# Variants of a minibinder against a Mu transposase-like protein

The target is a bacterial Transposase-like Mu C-terminal domain-containing protein.

Target sequence: MLNAYLHRLYDSINSRGYIQVEQLVFDNRSNQRGSIRGRLHFYDNSLVDFGEVLVVRNKQVIKLRYAYHYQDADGKMIFRYDNAPHHPEISTHPHHKHAGSTIGPAQPPDLSEVLREIEQLIFEFD

Starting binder sequence: MKLKKNKLISVEIELKSKNPEVSGPIIISPLMLPKAVPDTFPVMYKRALELFEEDGELTEEVRKEIEKTFLKKYKEVLEEVKKNQ

Backbone model:
């Protein structure tokens, strides 16, 4: 179950030819718990730095902790999703999104959704 | 700056648990850039220690086995990096 989750996450990254992987580390213990963290570069020199902490409960993979931090070539944050419990005023607490200077509600994304958001910013679809 | 993928290093380290009811942790770094090797191995090693400690399996003997495993693999990967430069 956890192996399948990690394999799908790996495929999301590897299927995108415009991503350069600087760092990607998985761990898996007894297919019951694990984590992933990565740092991915894009052709415009932006990058996403991310991590997920995972457990299996009731035959489901549960993401206990996550952060996805996307920044431009100068290191300025463009957006960040995380579930650190520091913003109790937000309706989706602990889940939230930083965008520019604002913090607001957000449903927890998966990595594929984050990568698609980055694609929209980089490639400017019609 | 280059956007094309260079030859990447994939590293897999499987560790043994003393508890026969569970498999030991597998720590993997696929598609690792050569320049990231020195920064990535400490992350992998620290994570291995954390996993064994969380399950109450981190003894001095286990720590030595883990350290030996990671040092050996690190040296092998560094030599591979040199061959590809």
């Amino acid at each position: 179950m956890l192996n399948a989750y990690l394999h799908r996450l790996y495929d999301s990254i590897n299927s995108r030819g415009y991503i350069q992987v600087e760092q990607l580390v998985f761990d898996n213990r007894s297919n019951q718990r694990g984590s992933i963290r990565g740092r991915l570069h894009f052709y415009d020199n932006s990058l996403v730095d991310f991590g997920e902490v995972l457990v299996v409960r009731n035959k489901q993979v549960i993401k206990l902790r996550y952060a996805y931090h996307y920044q431009d070539a100068d290191g300025k944050m463009i957006f960040r999703y995380d579930n650190a419990p520091h913003h109790p005023e937000i309706s989706t607490h602990p889940h939230h999104k930083h965008a520019g200077s604002t913090i607001g509600p957000a449903q927890p994304p998966d990595l594929s959704e984050v990568l698609r958001e980055i694609e929209q910013l980089i490639f400017e679809f019609d | 700056m280059k956007l094309k993928k260079n030859k990447l290093i994939s590293v897999e380290i499987e560790l043994k648990s003393k508890n026969p009811e569970v498999s030991g942790p597998i720590i993997i770094s696929p598609l690792m850039l050569p320049k990231a090797v020195p920064d990535t191995f400490p992350v992998m090693y620290k994570r291995a220690l954390e996993l064994f400690e969380e399950d109450g399996e981190l003894t001095e003997e286990v720590r030595k086995e883990i350290e030996k495993t990671f040092l050996k693999k690190y040296k092998e990967v560094l030599e591979e990096v040199k061959k590809n430069q």

Nothing here was measured experimentally; both the structures and the binding effects are computational predictions.

## Trial 1: A36K

A36, in the binder's first helix, grazed target E22. Our model estimated that A36K diminished binding. The variant could not be placed reliably, so contacts do not explain why a lysine near that acid failed to help. The starting design remained the baseline, to be replaced only by a better variant.

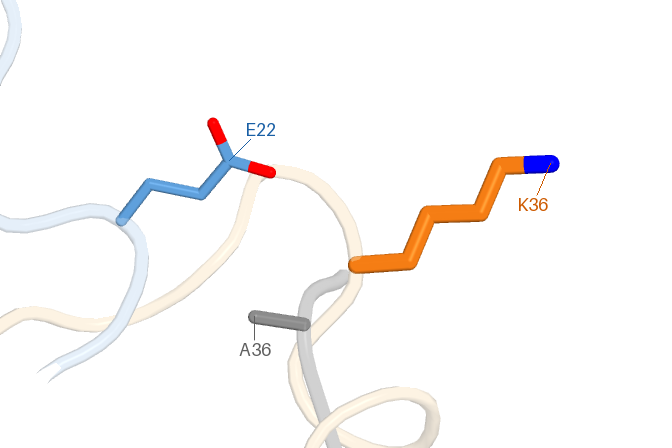
A36K beside target E22, with the old side chain gray, the new one orange and target residues blue. Here and below, any dashes link polar atoms that lie close in one sampled model; some don't hold up in repeat predictions, and the text doesn't count them.

## Trial 2: I28E/F52L

Binder I28, on the second strand, lay against target F26 and shared a backbone hydrogen bond with it; helix residue F52 had no consistent partner. I28E/F52L was predicted to be a far worse binder, with no dependable docking. Burying a carboxylate beside an aromatic ring could be costly, though neither change was tested alone.

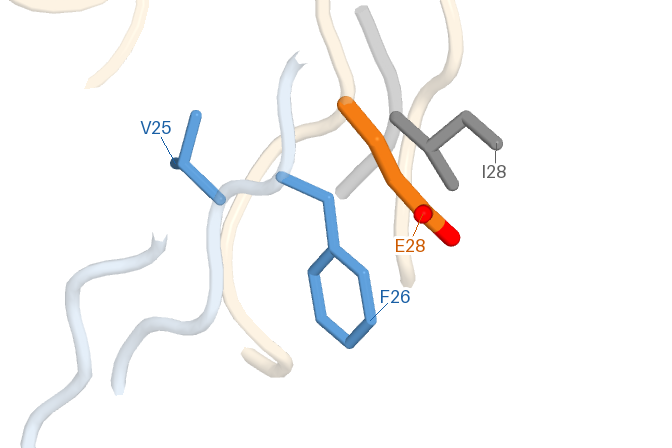
I28E beside target V25 and F26.

## Trial 3: M1L

The binder's N-terminal M1 made no lasting contact with the target. M1L was predicted to boost affinity greatly and became the baseline.

L1 had no stable partner either, so local contacts do not explain the gain. Elsewhere, binder K5 and G24 gained hydrogen bonds to target N14 and R29, and L8 met target V21. The strand lost its hydrogen bonds from I26, I28 and S29, and I27 now paired with target N28, suggesting a shift in register.

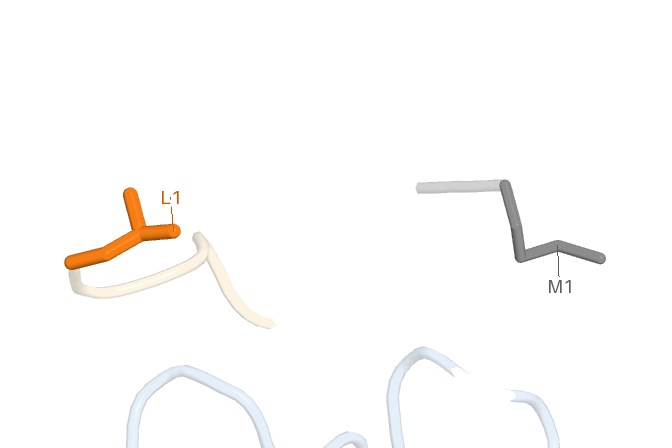
M1L, with no target residue near enough to draw.

## Trial 4: S23L/P30Q

Binder loop residue S23 brushed target R29, and strand residue P30 skimmed target L24 and V25. Computed affinity following S23L/P30Q turned out far lower, and the complex was poorly defined. Leucine offers arginine no charge partner, and glutamine may be too large or polar for the hydrophobic patch; either could be responsible.

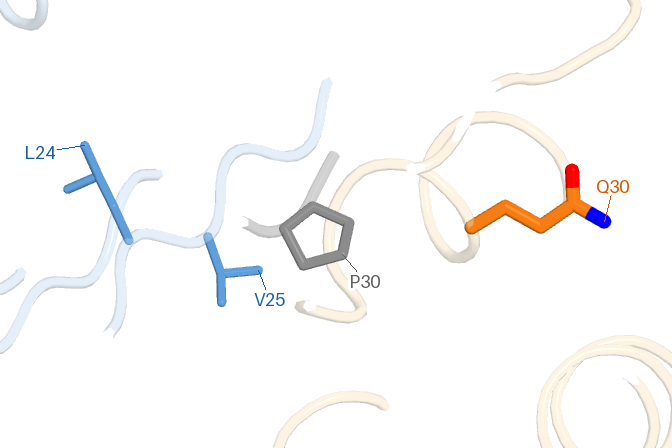
P30Q beside target L24 and V25.

## Trial 5: E54N/E57N

Binder E54 and E57 formed salt bridges with target R33 and R29, respectively. The sequence containing E54N/E57N was predicted to bind far more loosely, without a settled orientation. Shorter, neutral asparagines cannot make those bridges, so lost charge complementarity was the likely cause.

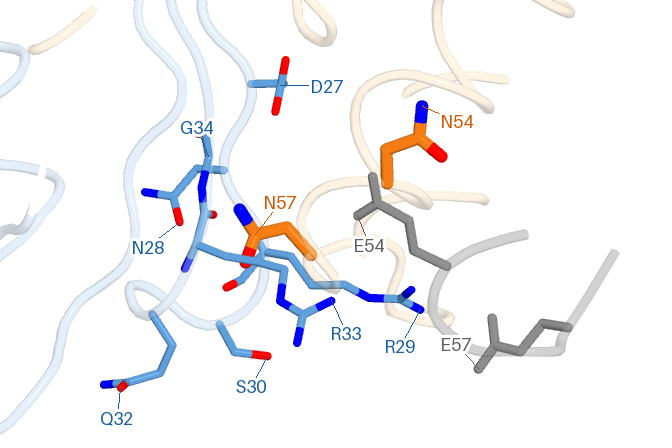
E54N/E57N near target D27, R29, S30 and R33.

## Trial 6: I27G

Binder I27 paired its backbone with target N28. Against the baseline, I27G was computed to be far worse, and no trustworthy complex emerged. Glycine can still form backbone hydrogen bonds, so I suspect the loss of hydrophobic bulk and of isoleucine's preference for an extended strand.

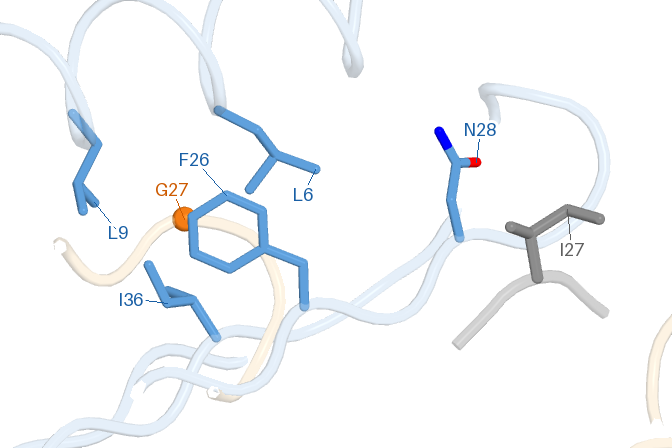
I27G among target L6, L9, F26, N28 and I36.

## Trial 7: S17E

Binder S17, in a loop, made only glancing contact with target R29. The model estimated that S17E sharply diminished binding, and left the binder's placement uncertain. Despite the nearby arginine, glutamate may have been too long for the site or repelled by target D27.

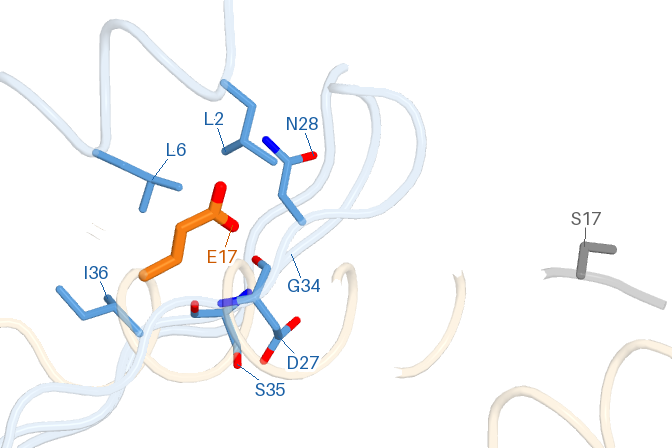
S17E near target L2, L6, D27, N28 and I36.

## Trial 8: P25Q/V43W

Binder P25 lightly touched target N28, R29 and S30, while helix residue V43 just reached target R37. P25Q/V43W was modelled as a worse binder. Q25 hydrogen-bonded through its backbone to target S30, and W43 covered target V25 and R37, but binder G24 lost its bond to target R29 and L31 left target L24. The new contacts may have displaced more useful ones.

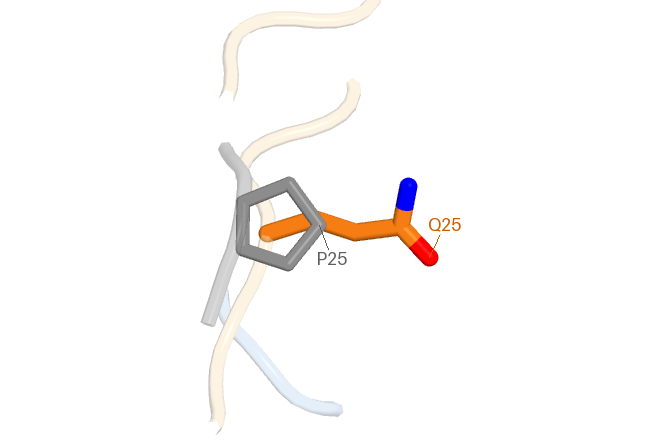
P25Q, with no target residue within drawing range.

## Trial 9: I28G

In this baseline, binder I28 rested against target D27. I28G was predicted to compromise affinity severely. G28 only grazed target L24 and V25, and the binder shifted, gaining backbone hydrogen bonds but losing its K5, L8 and I26 contacts with target N14, V21 and R29. Isoleucine probably braced the strand, which would also fit the I28E/F52L result.

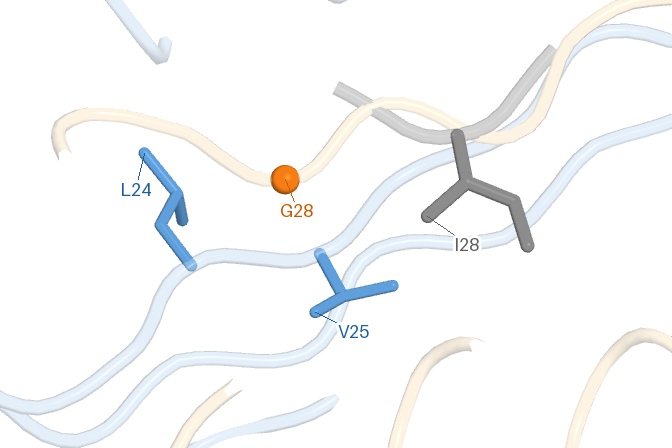
I28G beside target L24 and V25.

## Trial 10: M32F

Binder M32, at the strand's end, brushed target E22 and Q23. Predicted affinity after M32F came out lower. The ring made the same faint contacts; binder L51 gained a backbone bond to target R29, while K5 and M44 lost target N14 and V25. A rigid aromatic may have nudged the interface without adding useful packing.

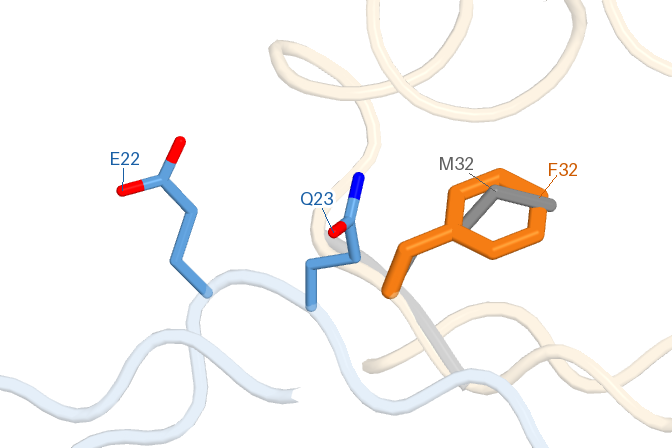
M32F beside target E22 and Q23.

## Trial 11: S23D/P30A

Binder S23 still only brushed target R29, as P30 did target L24 and V25. The sequence containing S23D/P30A was predicted to bind more tightly and became the baseline, retaining M1L.

D23 lay against target R29 and formed a salt bridge with target R33, while A30 settled onto target V25. Binder K5 now engaged the backbone of target N14 and R16, and I28 left target D27. An acid plausibly suited the arginines, and a small nonpolar residue the valine, unlike S23L/P30Q. Neither change can be credited alone.

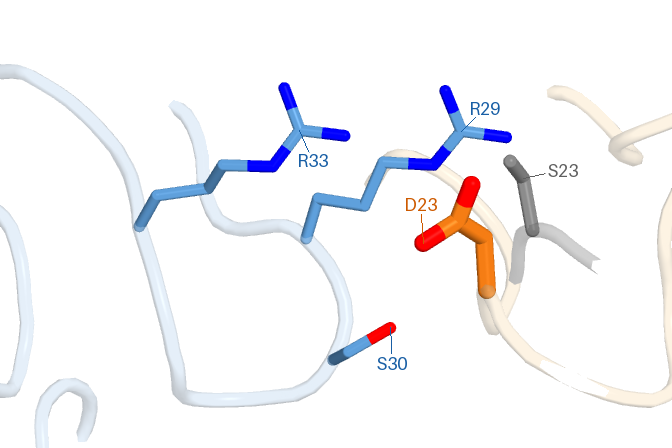
S23D beside target R29, S30 and R33.

## Trial 12: L3K

Binder L3 nestled against target Y18, I19 and Y43, with a backbone bond to target G17. L3K was computed to be roughly equivalent to the baseline and was not kept. Lysine retained only target Y43, adding a hydrogen bond to its backbone that may have offset the losses.

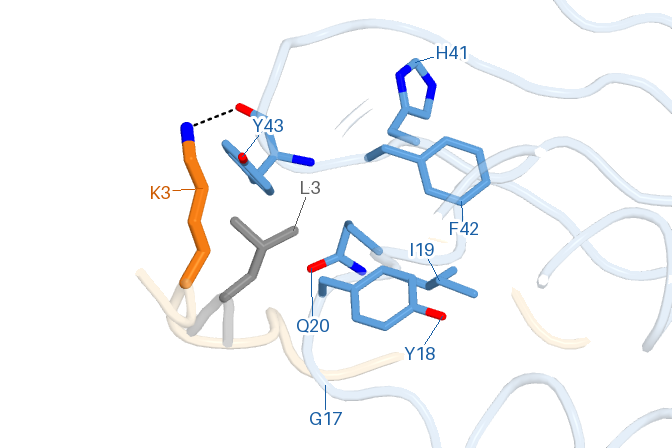
L3K among target G17, Y18, I19 and Y43.

## Trial 13: S17T

Binder S17 remained at the fringe of target R29. The model estimated that S17T left binding essentially unchanged. Threonine made the same marginal contact; binder D23 gained a backbone bond to target S30, while some N-terminal contacts loosened. Given S17E, the site seemed to prefer small, uncharged residues.

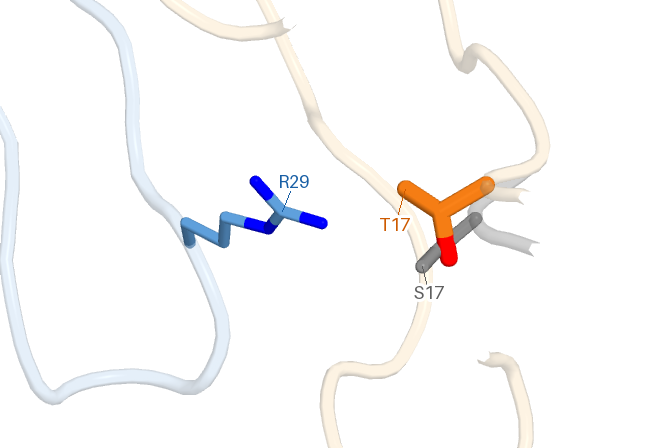
S17T beside target R29.

## Trial 14: G24N/R47Y

Binder G24 hydrogen-bonded through its backbone to target R29 and S30. Helix residue R47 formed a salt bridge with target D27 and a hydrogen bond with target S35. G24N/R47Y was predicted to be a poorer binder.

N24 only skimmed target S30. Y47 lay across target V25, D27 and S35 without arginine's polar bonds, and binder D39 came close to the like-charged target E22. Binder D55 also lost its bridge to target R33. Poorer charge pairing was a plausible cause, though R47Y was not isolated.

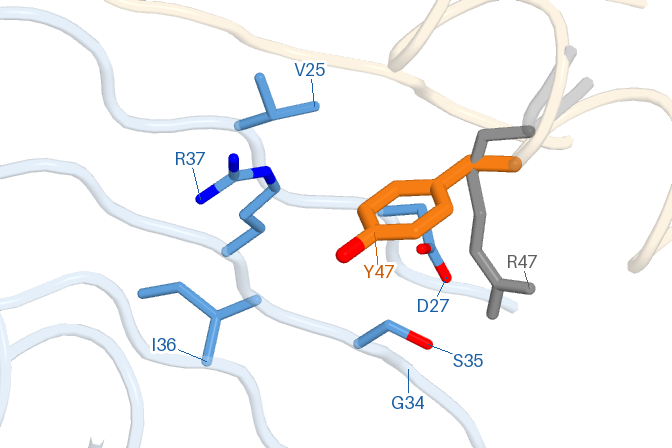
R47Y beside target V25, D27, S35 and R37.

## Trial 15: G24Y

The baseline's G24 still had its backbone bonds to target R29 and S30. G24Y was predicted to largely spare affinity. Y24 found no regular partner, and binder D23 and E57 lost their contacts with target R29. The contacts do not explain this tolerance, but glycine appeared dispensable here.

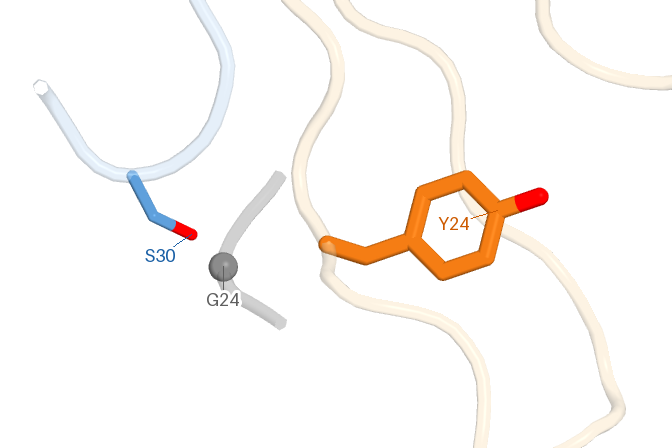
G24Y beside target S30.

## Trial 16: K5N/L51Q

Binder K5 bonded to the backbone of target N14 and R16 and touched target G17; helix residue L51 leaned on target D27. Modelled affinity following K5N/L51Q turned out about the same. N5 disengaged, while Q51 hydrogen-bonded to target D27 and R33. Gains on this charged surface may have balanced the loss, or both changes may have mattered little.

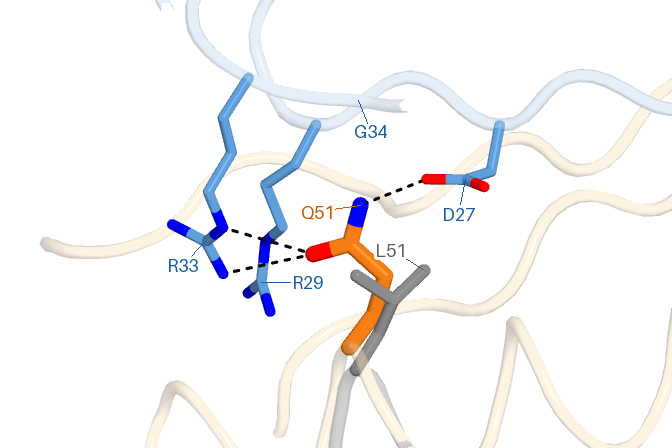
L51Q beside target D27, R29, R33 and G34.

## Trial 17: L1M/D23L

Binder L1 now rested against target Y43 and F123, and D23 engaged target R29 and R33. The sequence containing L1M/D23L was predicted to bind much more loosely, with no reliable arrangement. Both changes were suspect: one reversed the favorable M1L, and the other removed an acid from a basic patch, installing the leucine also present in S23L/P30Q.

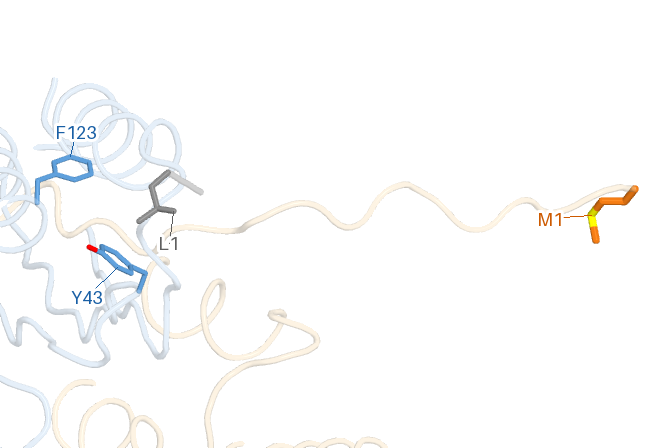
L1M beside target Y43 and F123.

## Trial 18: D39Y

Binder helix residue D39 only just reached target Q23. Compared with the baseline, D39Y was computed to be about equivalent. Y39 hydrogen-bonded to target E22, but a peripheral bond competing with water probably added little.

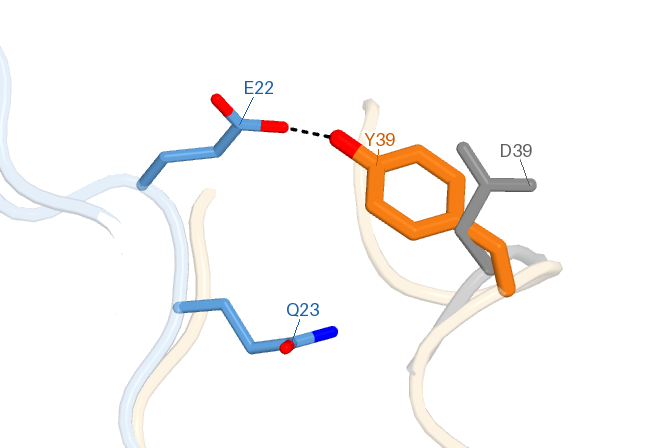
D39Y beside target E22 and Q23.

## The best design and what the target wants

The best design carried M1L/S23D/P30A and was predicted to bind far better than the start, with a confidently modelled interface.

Final binder sequence: LKLKKNKLISVEIELKSKNPEVDGPIIISALMLPKAVPDTFPVMYKRALELFEEDGELTEEVRKEIEKTFLKKYKEVLEEVKKNQ

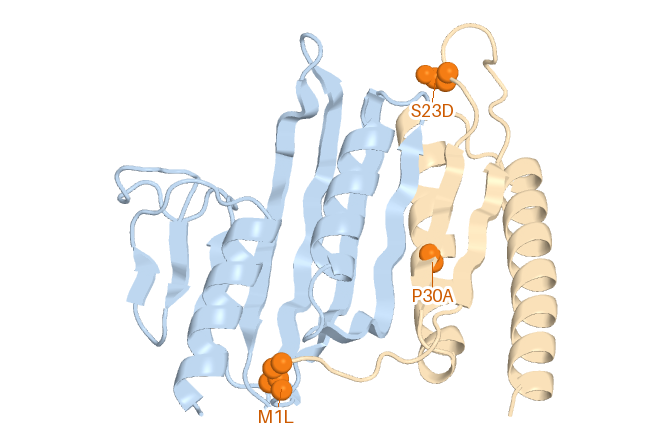
The final complex, with the target pale blue, the binder pale orange and the side chains changed by M1L/S23D/P30A as orange spheres.

The predictions favor a binder that pairs with the target's strand, the backbones of I27, S29, L31 and L33 meeting target N28, F26, L24 and E22. They favor strand-forming hydrophobic residues at binder positions 27 and 28, and probably a small nonpolar one at 30, joining V43 and M44 around target V25. Leucine is preferred to methionine at position 1.

They also favor matched charges: acids at binder positions 23, 54, 55 and 57 around target R29 and R33, and arginine at 47 facing target D27, although this evidence came from contacts and paired changes.

Binder positions 3, 24 and 39 tolerated single changes, and 5 and 51 a joint one, without predicted gain. The predictions argue against glycine at 27 or 28, glutamate at 17, phenylalanine at 32, lysine at 36, and stripping the acids that face the target's arginines.